# Mutations in a nanobody designed against ribosomal protein eL30

The target was eL30, a protein of the large ribosomal subunit, from candidate division MSBL1. Its site comprised a short, tyrosine-rich stretch of strand and loop, surrounded by helices and loops bearing several acidic residues.

Target sequence: MDVNEELRETESSGKIVLGSNETLDATRSGESKLTIISTTCPGDVEEDIRKYSGREKVPLYYYPGGGKELGLALGKPFLVSTMAIIDTGDSNIRELGDVLDEDQLE

Starting nanobody sequence: QVQLQESGGGLVQAGGSLRLSCAVSGIDVRRVVNYWYRQAPGKQRELVAIIASPKNRNYADSAKGRFTISRDNTKNTVYLQMDNLKPEDTAVYYCNAKLRGRDYWGQGTQVTVSS

All structures and outcomes here were computed predictions, and none was checked by experiment. Numbering runs sequentially along each chain, without an antibody scheme.

Initially, binder Val33 (CDR1), Ile50 and Ala52 (both CDR2) lay against target Tyr62, while framework Leu47 met target Pro64. Binder Asn56 and Asn58 hydrogen-bonded to the strand's backbone, and binder Lys55 rested on target Asp98. In CDR3, Lys98 bonded to the backbone of target Thr39, and Arg100 formed a salt bridge with target Glu47.

1. S53T added a methyl group to a CDR2 serine that grazed target Leu100. Predicted affinity stayed about level with the starting design, and serine was retained. The threonine hydrogen-bonded to target Asp98 and leaned on target Gln104, but these contacts brought no evident benefit.

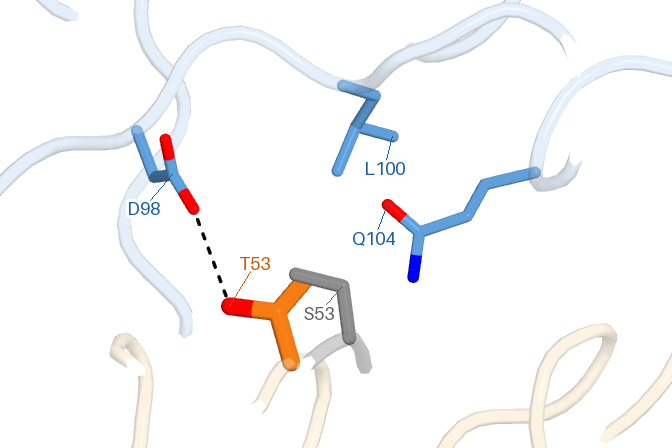
S53T beside target Asp98, Leu100 and Gln104, with the old side chain gray, the new one orange and target residues blue. In every panel, a dashed line is a polar contact in that particular model; the discussion ignores those that don't recur across predictions.

2. I50V shortened a CDR2 side chain that sat against target Tyr62. The modelled interface was about as good as before, so Ile50 stayed. Valine still reached the ring, while binder Tyr35 gained contact with target Thr39 and binder Asn56 bonded to target Asp98. Either branched hydrophobic residue seemed adequate here.

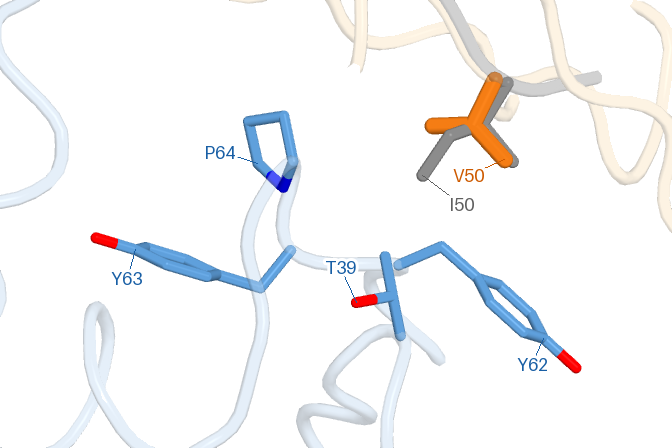
I50V with target Thr39, Tyr62, Tyr63 and Pro64.

3. I50P+N58R altered two CDR2 residues: Ile50, which touched target Tyr62, and Asn58, which lay on target Tyr61 and bonded to the Tyr62 backbone. Predicted binding was far weaker, and the pair was discarded. The variant could not be placed reliably on the target. Proline may have distorted the binder's strand, or arginine may have been too long, but their effects were not separated.

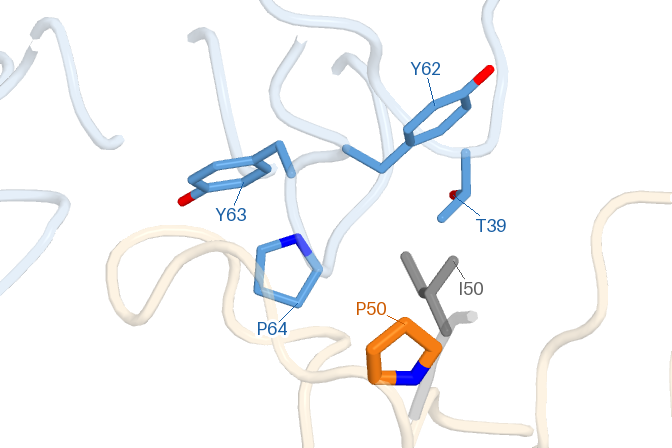
I50P, overlaid on the earlier design's pose, near target Thr39, Tyr62, Tyr63 and Pro64.

4. Y35K replaced a CDR1 tyrosine that lightly brushed target Thr39 and Tyr62. By the model, this variant was less likely to bind, and it was dropped. No dependable arrangement of the complex emerged. A flexible, charged side chain was plausibly a poor substitute for a ring beside the hydrophobic contacts on target Tyr62.

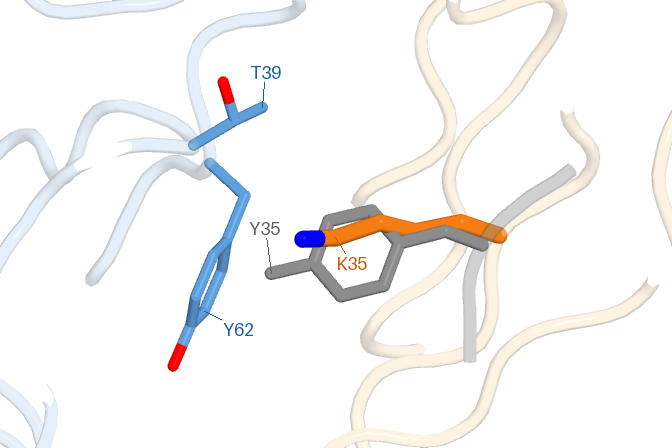
Y35K next to target Thr39 and Tyr62.

5. N58K put lysine in place of the asparagine that contacted target Tyr61 and the backbone of target Tyr62. Predicted affinity fell sharply, and Asn58 was kept. The binding geometry was too uncertain to assign contacts. As the earlier arginine variant had also suggested, a long, positive side chain probably fitted badly against this strand.

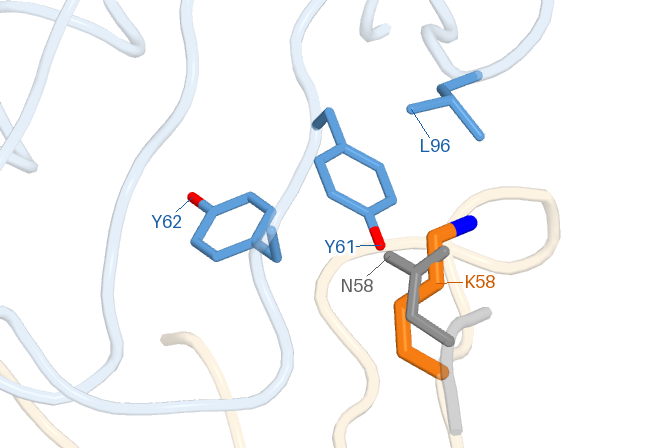
N58K with target Tyr61, Tyr62 and Leu96.

6. P54A+K98R changed a CDR2 proline with no consistent target contact and the CDR3 lysine that bonded to the backbone of target Thr39. The modelled interface improved, making this the best design so far. Ala54 had no stable partner in this model, whereas Arg98 bonded to the backbones of target Thr39 and Cys41 and formed a salt bridge with target Glu46. Arginine's broad guanidinium group can serve several acceptors at once, a likely explanation, although removing the proline may also have contributed.

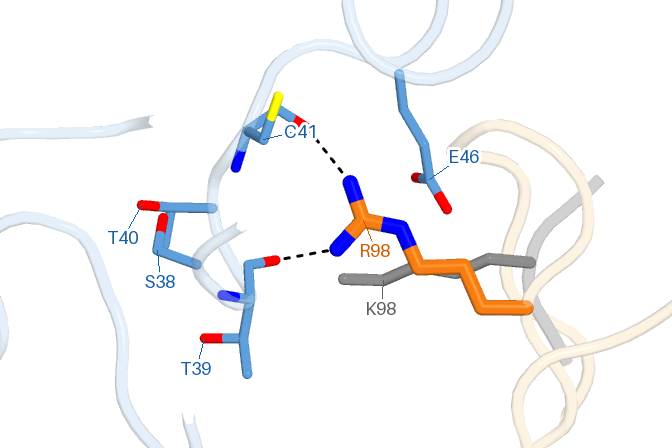
K98R among target Ser38, Thr39, Thr40, Cys41 and Glu46.

7. R30K exchanged a CDR1 arginine, which rested on target Leu105, for another positive residue. Predicted binding was essentially unchanged, and the mutation was not adopted. Lysine made no lasting contact with the target, suggesting that the arginine's contact had been worth little.

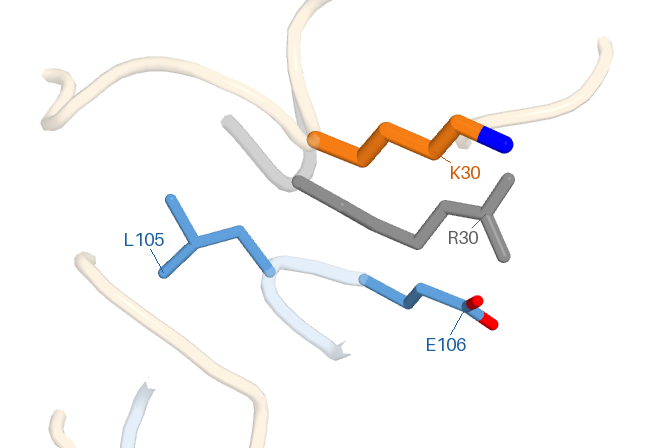
R30K near target Leu105 and Glu106.

8. Y35L+R98H replaced the tyrosine that skimmed target Thr39 and Tyr62 and the arginine that engaged target Thr39, Cys41 and Glu46. The pair was expected to reduce affinity and was set aside. Leu35 only grazed target Thr39, His98 hydrogen-bonded to target Glu46, and binder Asn58 gained a bond to target Tyr61. The shorter, mostly neutral histidine lacked arginine's salt bridge and backbone bonds, which may have mattered, as may the loss of the tyrosine ring.

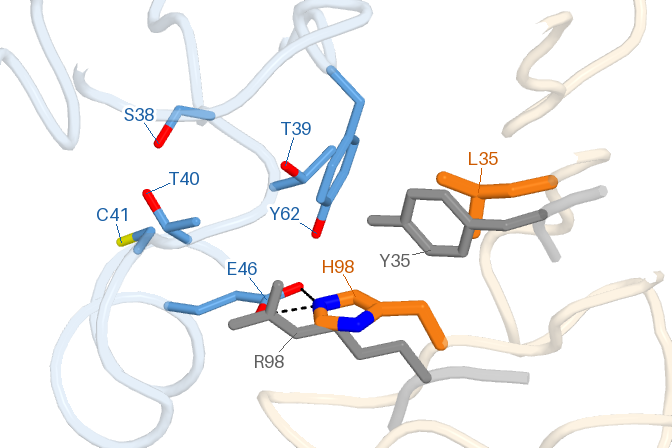
Y35L+R98H with target Thr39, Cys41, Glu46 and Tyr62.

9. S53D+N56D made two CDR2 residues acidic. In the best design so far, Ser53 hydrogen-bonded to target Asp98 and Asn56 to the backbone of target Leu60. The model made this variant much less likely to bind, and neither mutation was kept. It yielded no trustworthy complex. Repulsion from target Asp98 was a plausible cause, and aspartate also lacks the amide with which asparagine donates hydrogen bonds.

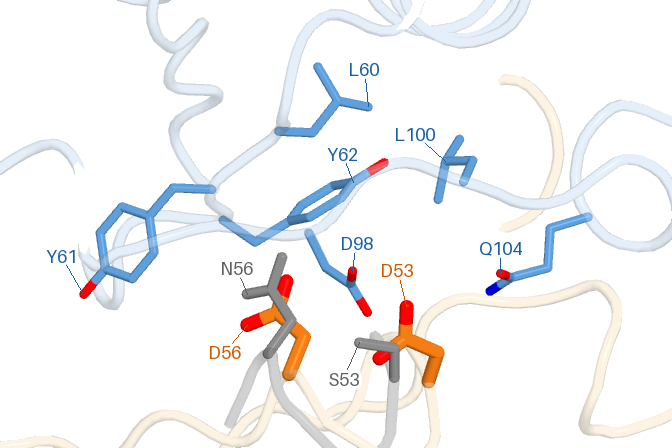
S53D+N56D beside target Leu60, Tyr61, Tyr62 and Asp98.

10. N56Q lengthened by one methylene the CDR2 side chain that bonded to the backbone of target Leu60. Predicted affinity rose greatly, and the variant became the best design so far. Gln56 bonded to the backbones of target Leu60 and Tyr62, lay against target Tyr61 and hydrogen-bonded to target Asp98. Elsewhere, binder Leu47 settled against target Thr39, and binder Arg98 against target Glu46. The extra reach apparently let a neutral amide satisfy the strand's available backbone groups more fully.

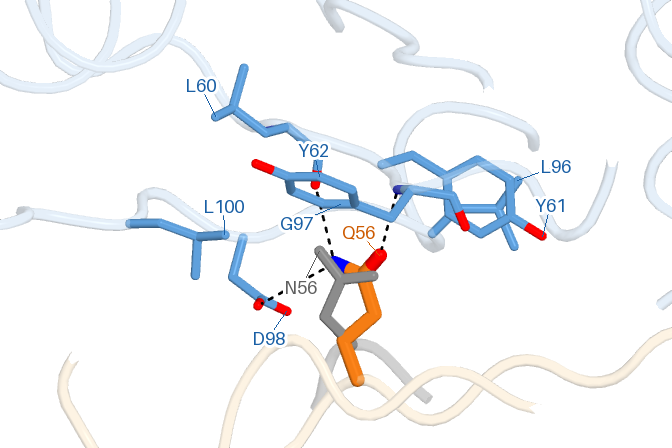
N56Q among target Leu60, Tyr61, Tyr62 and Asp98.

11. A52T enlarged the CDR2 alanine that abutted target Tyr62. The modelled interface deteriorated, so alanine remained. Threonine still touched the ring, but binder Ser53 switched from target Asp98 to target Arg50 and Gln104. Packing was also lost between binder Arg31 and target Leu105, and between binder Arg98 and target Glu46. A larger, more polar residue may have nudged the loop out of position.

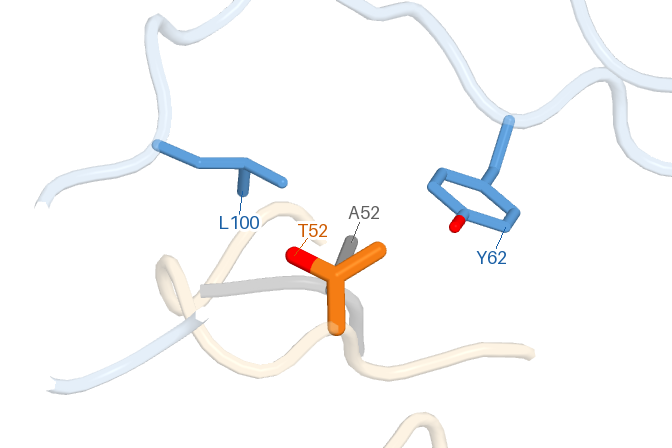
A52T next to target Tyr62 and Leu100.

12. N58V replaced the asparagine that now lay on target Tyr61 and Pro64 and bonded to the Tyr62 backbone. Predicted affinity hardly moved, and Asn58 stayed. Valine preserved the packing without the hydrogen bond. Binder Arg30 gained a salt bridge to target Asp103 and the binder's Ala52 backbone bonded to target Gln104, while binder Arg31 and Ile50 parted from target Leu105 and Pro64, respectively. A compact shape seemed to matter more at position 58 than the bond.

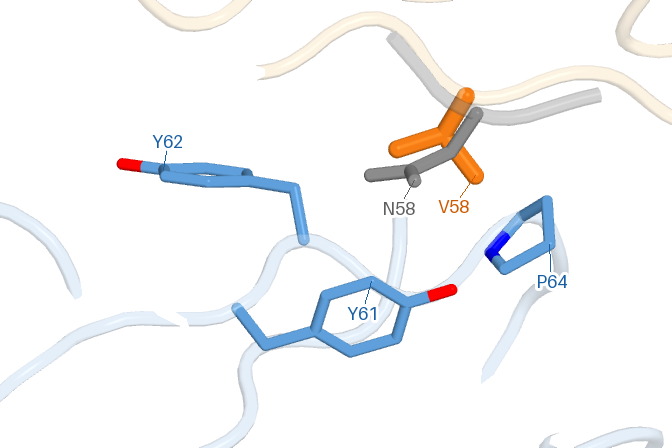
N58V with target Tyr61, Tyr62 and Pro64.

13. A52G+N58L removed the methyl group facing target Tyr62 and replaced the asparagine contacting target Tyr61, Tyr62 and Pro64. Predicted binding became much weaker, and the variant was abandoned. The model found no convincing placement for it. Glycine could have left a gap or loosened CDR2, and leucine could have crowded the strand, but neither was tested alone.

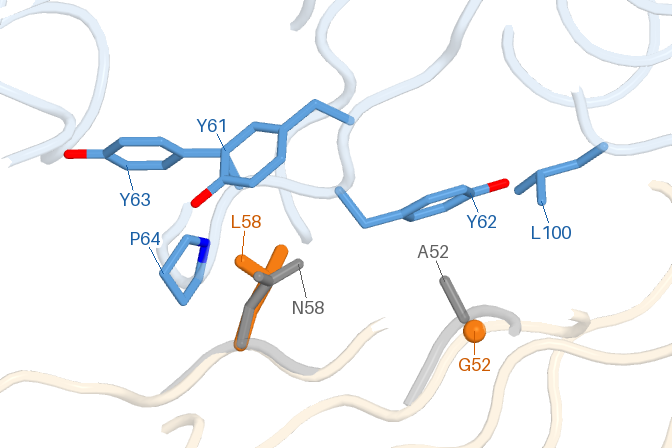
A52G+N58L, overlaid on the earlier design's pose, near target Tyr61, Tyr62, Pro64 and Leu100.

14. A52S added a hydroxyl to the alanine lying against target Tyr62. This mutation was expected to reduce affinity and was not carried forward. Serine kept the ring contact, and its backbone bonded to target Gln104. Binder Arg100 gained packing and a salt bridge with target Glu106, while binder Arg31 lost target Leu105. Together with the threonine result, this suggested that a hydroxyl suited the spot less well than a plain methyl group.

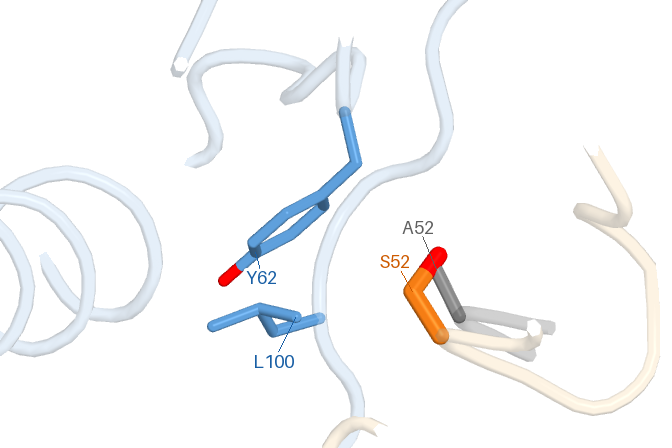
A52S beside target Tyr62 and Leu100.

15. D103E lengthened an acidic residue in the binder's CDR3 that had no regular contact with the target. By the model, binding was about as likely as before, and aspartate was retained. Glutamate found no partner either, which probably explained the indifference, although binder Arg98 lost its packing against target Glu46.

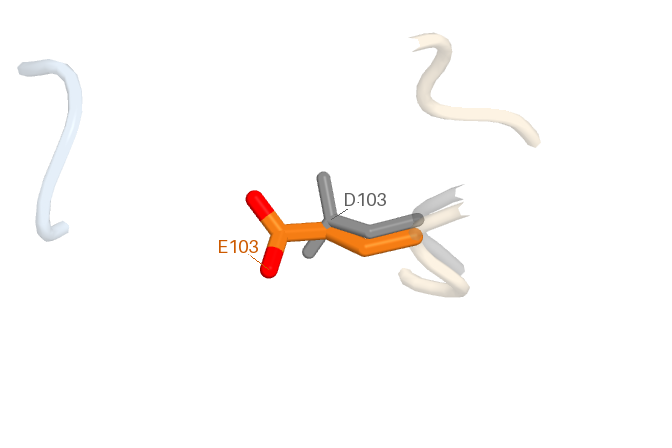
D103E, with no target residue near enough to be drawn.

16. A54L+G101F placed larger hydrophobic residues in CDR2 and CDR3. The Ala54 backbone had been bonding to target Glu106, and Gly101 had just reached target Gly43. Predicted affinity fell, and both mutations were dropped. Leu54 had no persistent contact, while Phe101 lay on target Asp44. Binder Ser53 lost its bond to target Asp98, and binder Arg98 its packing on target Glu46. Hydrophobic bulk may have been a poor match for these acidic surroundings.

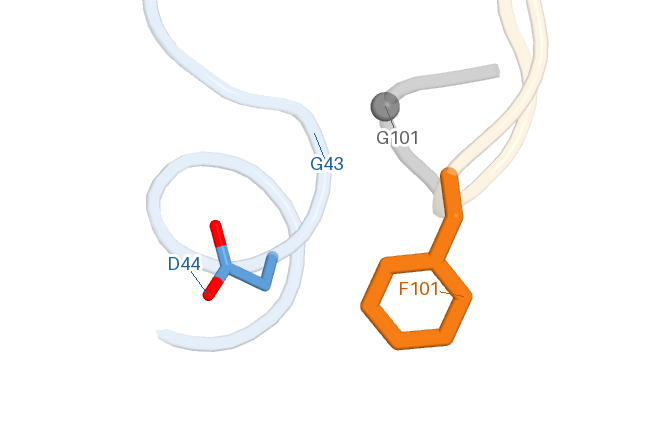
G101F near target Gly43 and Asp44, with the old binder overlaid on the new pose.

17. V32A trimmed a CDR1 valine that made no sustained contact with the target. Predicted binding was stronger, and this became the best design so far. Alanine did not engage the target either, and binder Arg100 lost its packing against target Glu47. The contacts did not explain the gain, though an indirect effect on loop shape was possible.

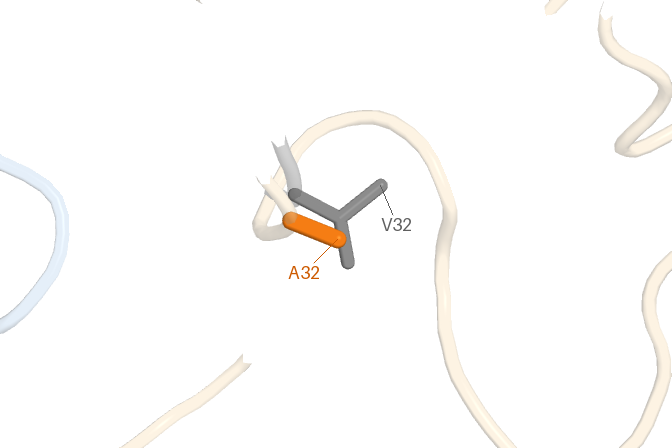
V32A, with no target residue within drawing range.

18. R31K+K55H changed a CDR1 arginine that brushed target Arg50, Glu102 and Leu105, and a CDR2 lysine that by now only grazed target Asp98. The modelled interface neither improved nor deteriorated appreciably, so the pair was not adopted. Lys31 had no consistent contact, and His55 remained marginally in touch with target Asp98. Both positions appeared peripheral.

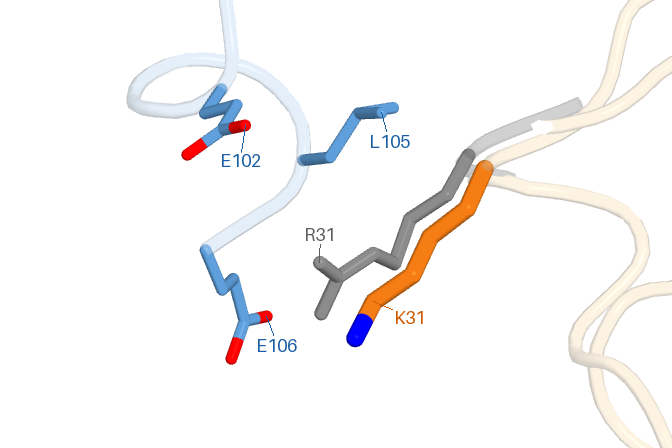
R31K with target Glu102, Leu105 and Glu106.

19. Y35M+G101N replaced the tyrosine now resting on target Thr39 and the glycine that skimmed target Gly43 and Glu47. The variant was less likely to bind, by the model, and was discarded. Met35 only brushed target Thr39, while Asn101 met target Gly43 and bonded to the backbone of target Asp44. Binder Arg98 moved its backbone partner from target Cys41 to Thr39 and lost its packing on target Glu46. Losing the ring or disturbing the arginine may have outweighed the new contacts.

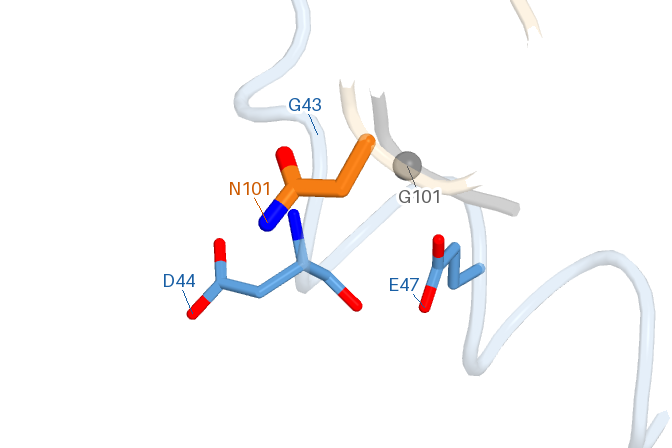
G101N beside target Gly43, Asp44 and Glu47.

The best design overall was variant 17, carrying V32A+P54A+N56Q+K98R. Its predicted binding was far stronger than that of the starting nanobody, and its interface was modelled with confidence.

Final sequence: QVQLQESGGGLVQAGGSLRLSCAVSGIDVRRAVNYWYRQAPGKQRELVAIIASAKQRNYADSAKGRFTISRDNTKNTVYLQMDNLKPEDTAVYYCNARLRGRDYWGQGTQVTVSS

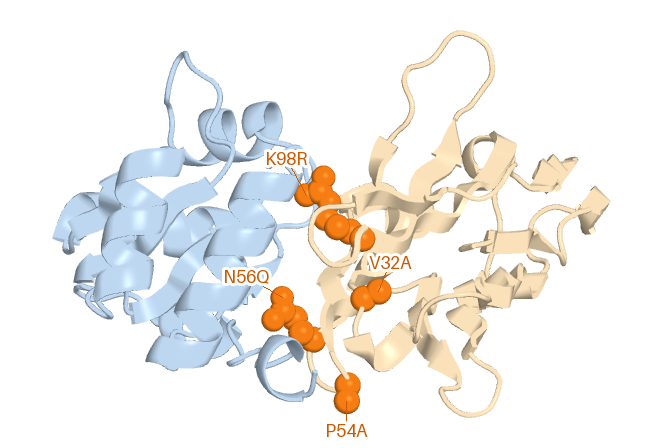
The whole final complex, with the target pale blue, the binder pale orange and side chains that differ from the start as orange spheres.

The predictions favored a binder that covered target Tyr62 with modest hydrophobic side chains: Val33, Ala52, and isoleucine or valine at position 50. Beside them, binder Tyr35 and Leu47 met target Thr39, with Leu47 also reaching target Pro64. The clearest single gain came from glutamine at binder position 56, a neutral amide long enough to bond to both the target strand's backbone and target Asp98. Binder position 58 suited a compact residue, asparagine or valine, against target Tyr61 and Pro64. In CDR3, the favored design paired Arg98 with target Glu46 and the Cys41 backbone, and Arg100 with target Glu106. Alanine was preferred at binder position 32, for reasons the contacts left unclear.

The predictions disfavored long, positive residues at binder position 58, hydroxyl-bearing residues at 52, and every variant that replaced Tyr35. On the less direct evidence of paired mutations, they also argued against acidic residues at 53 and 56, proline at 50, glycine at 52 with leucine at 58, histidine at 98, and larger side chains at 54 and 101.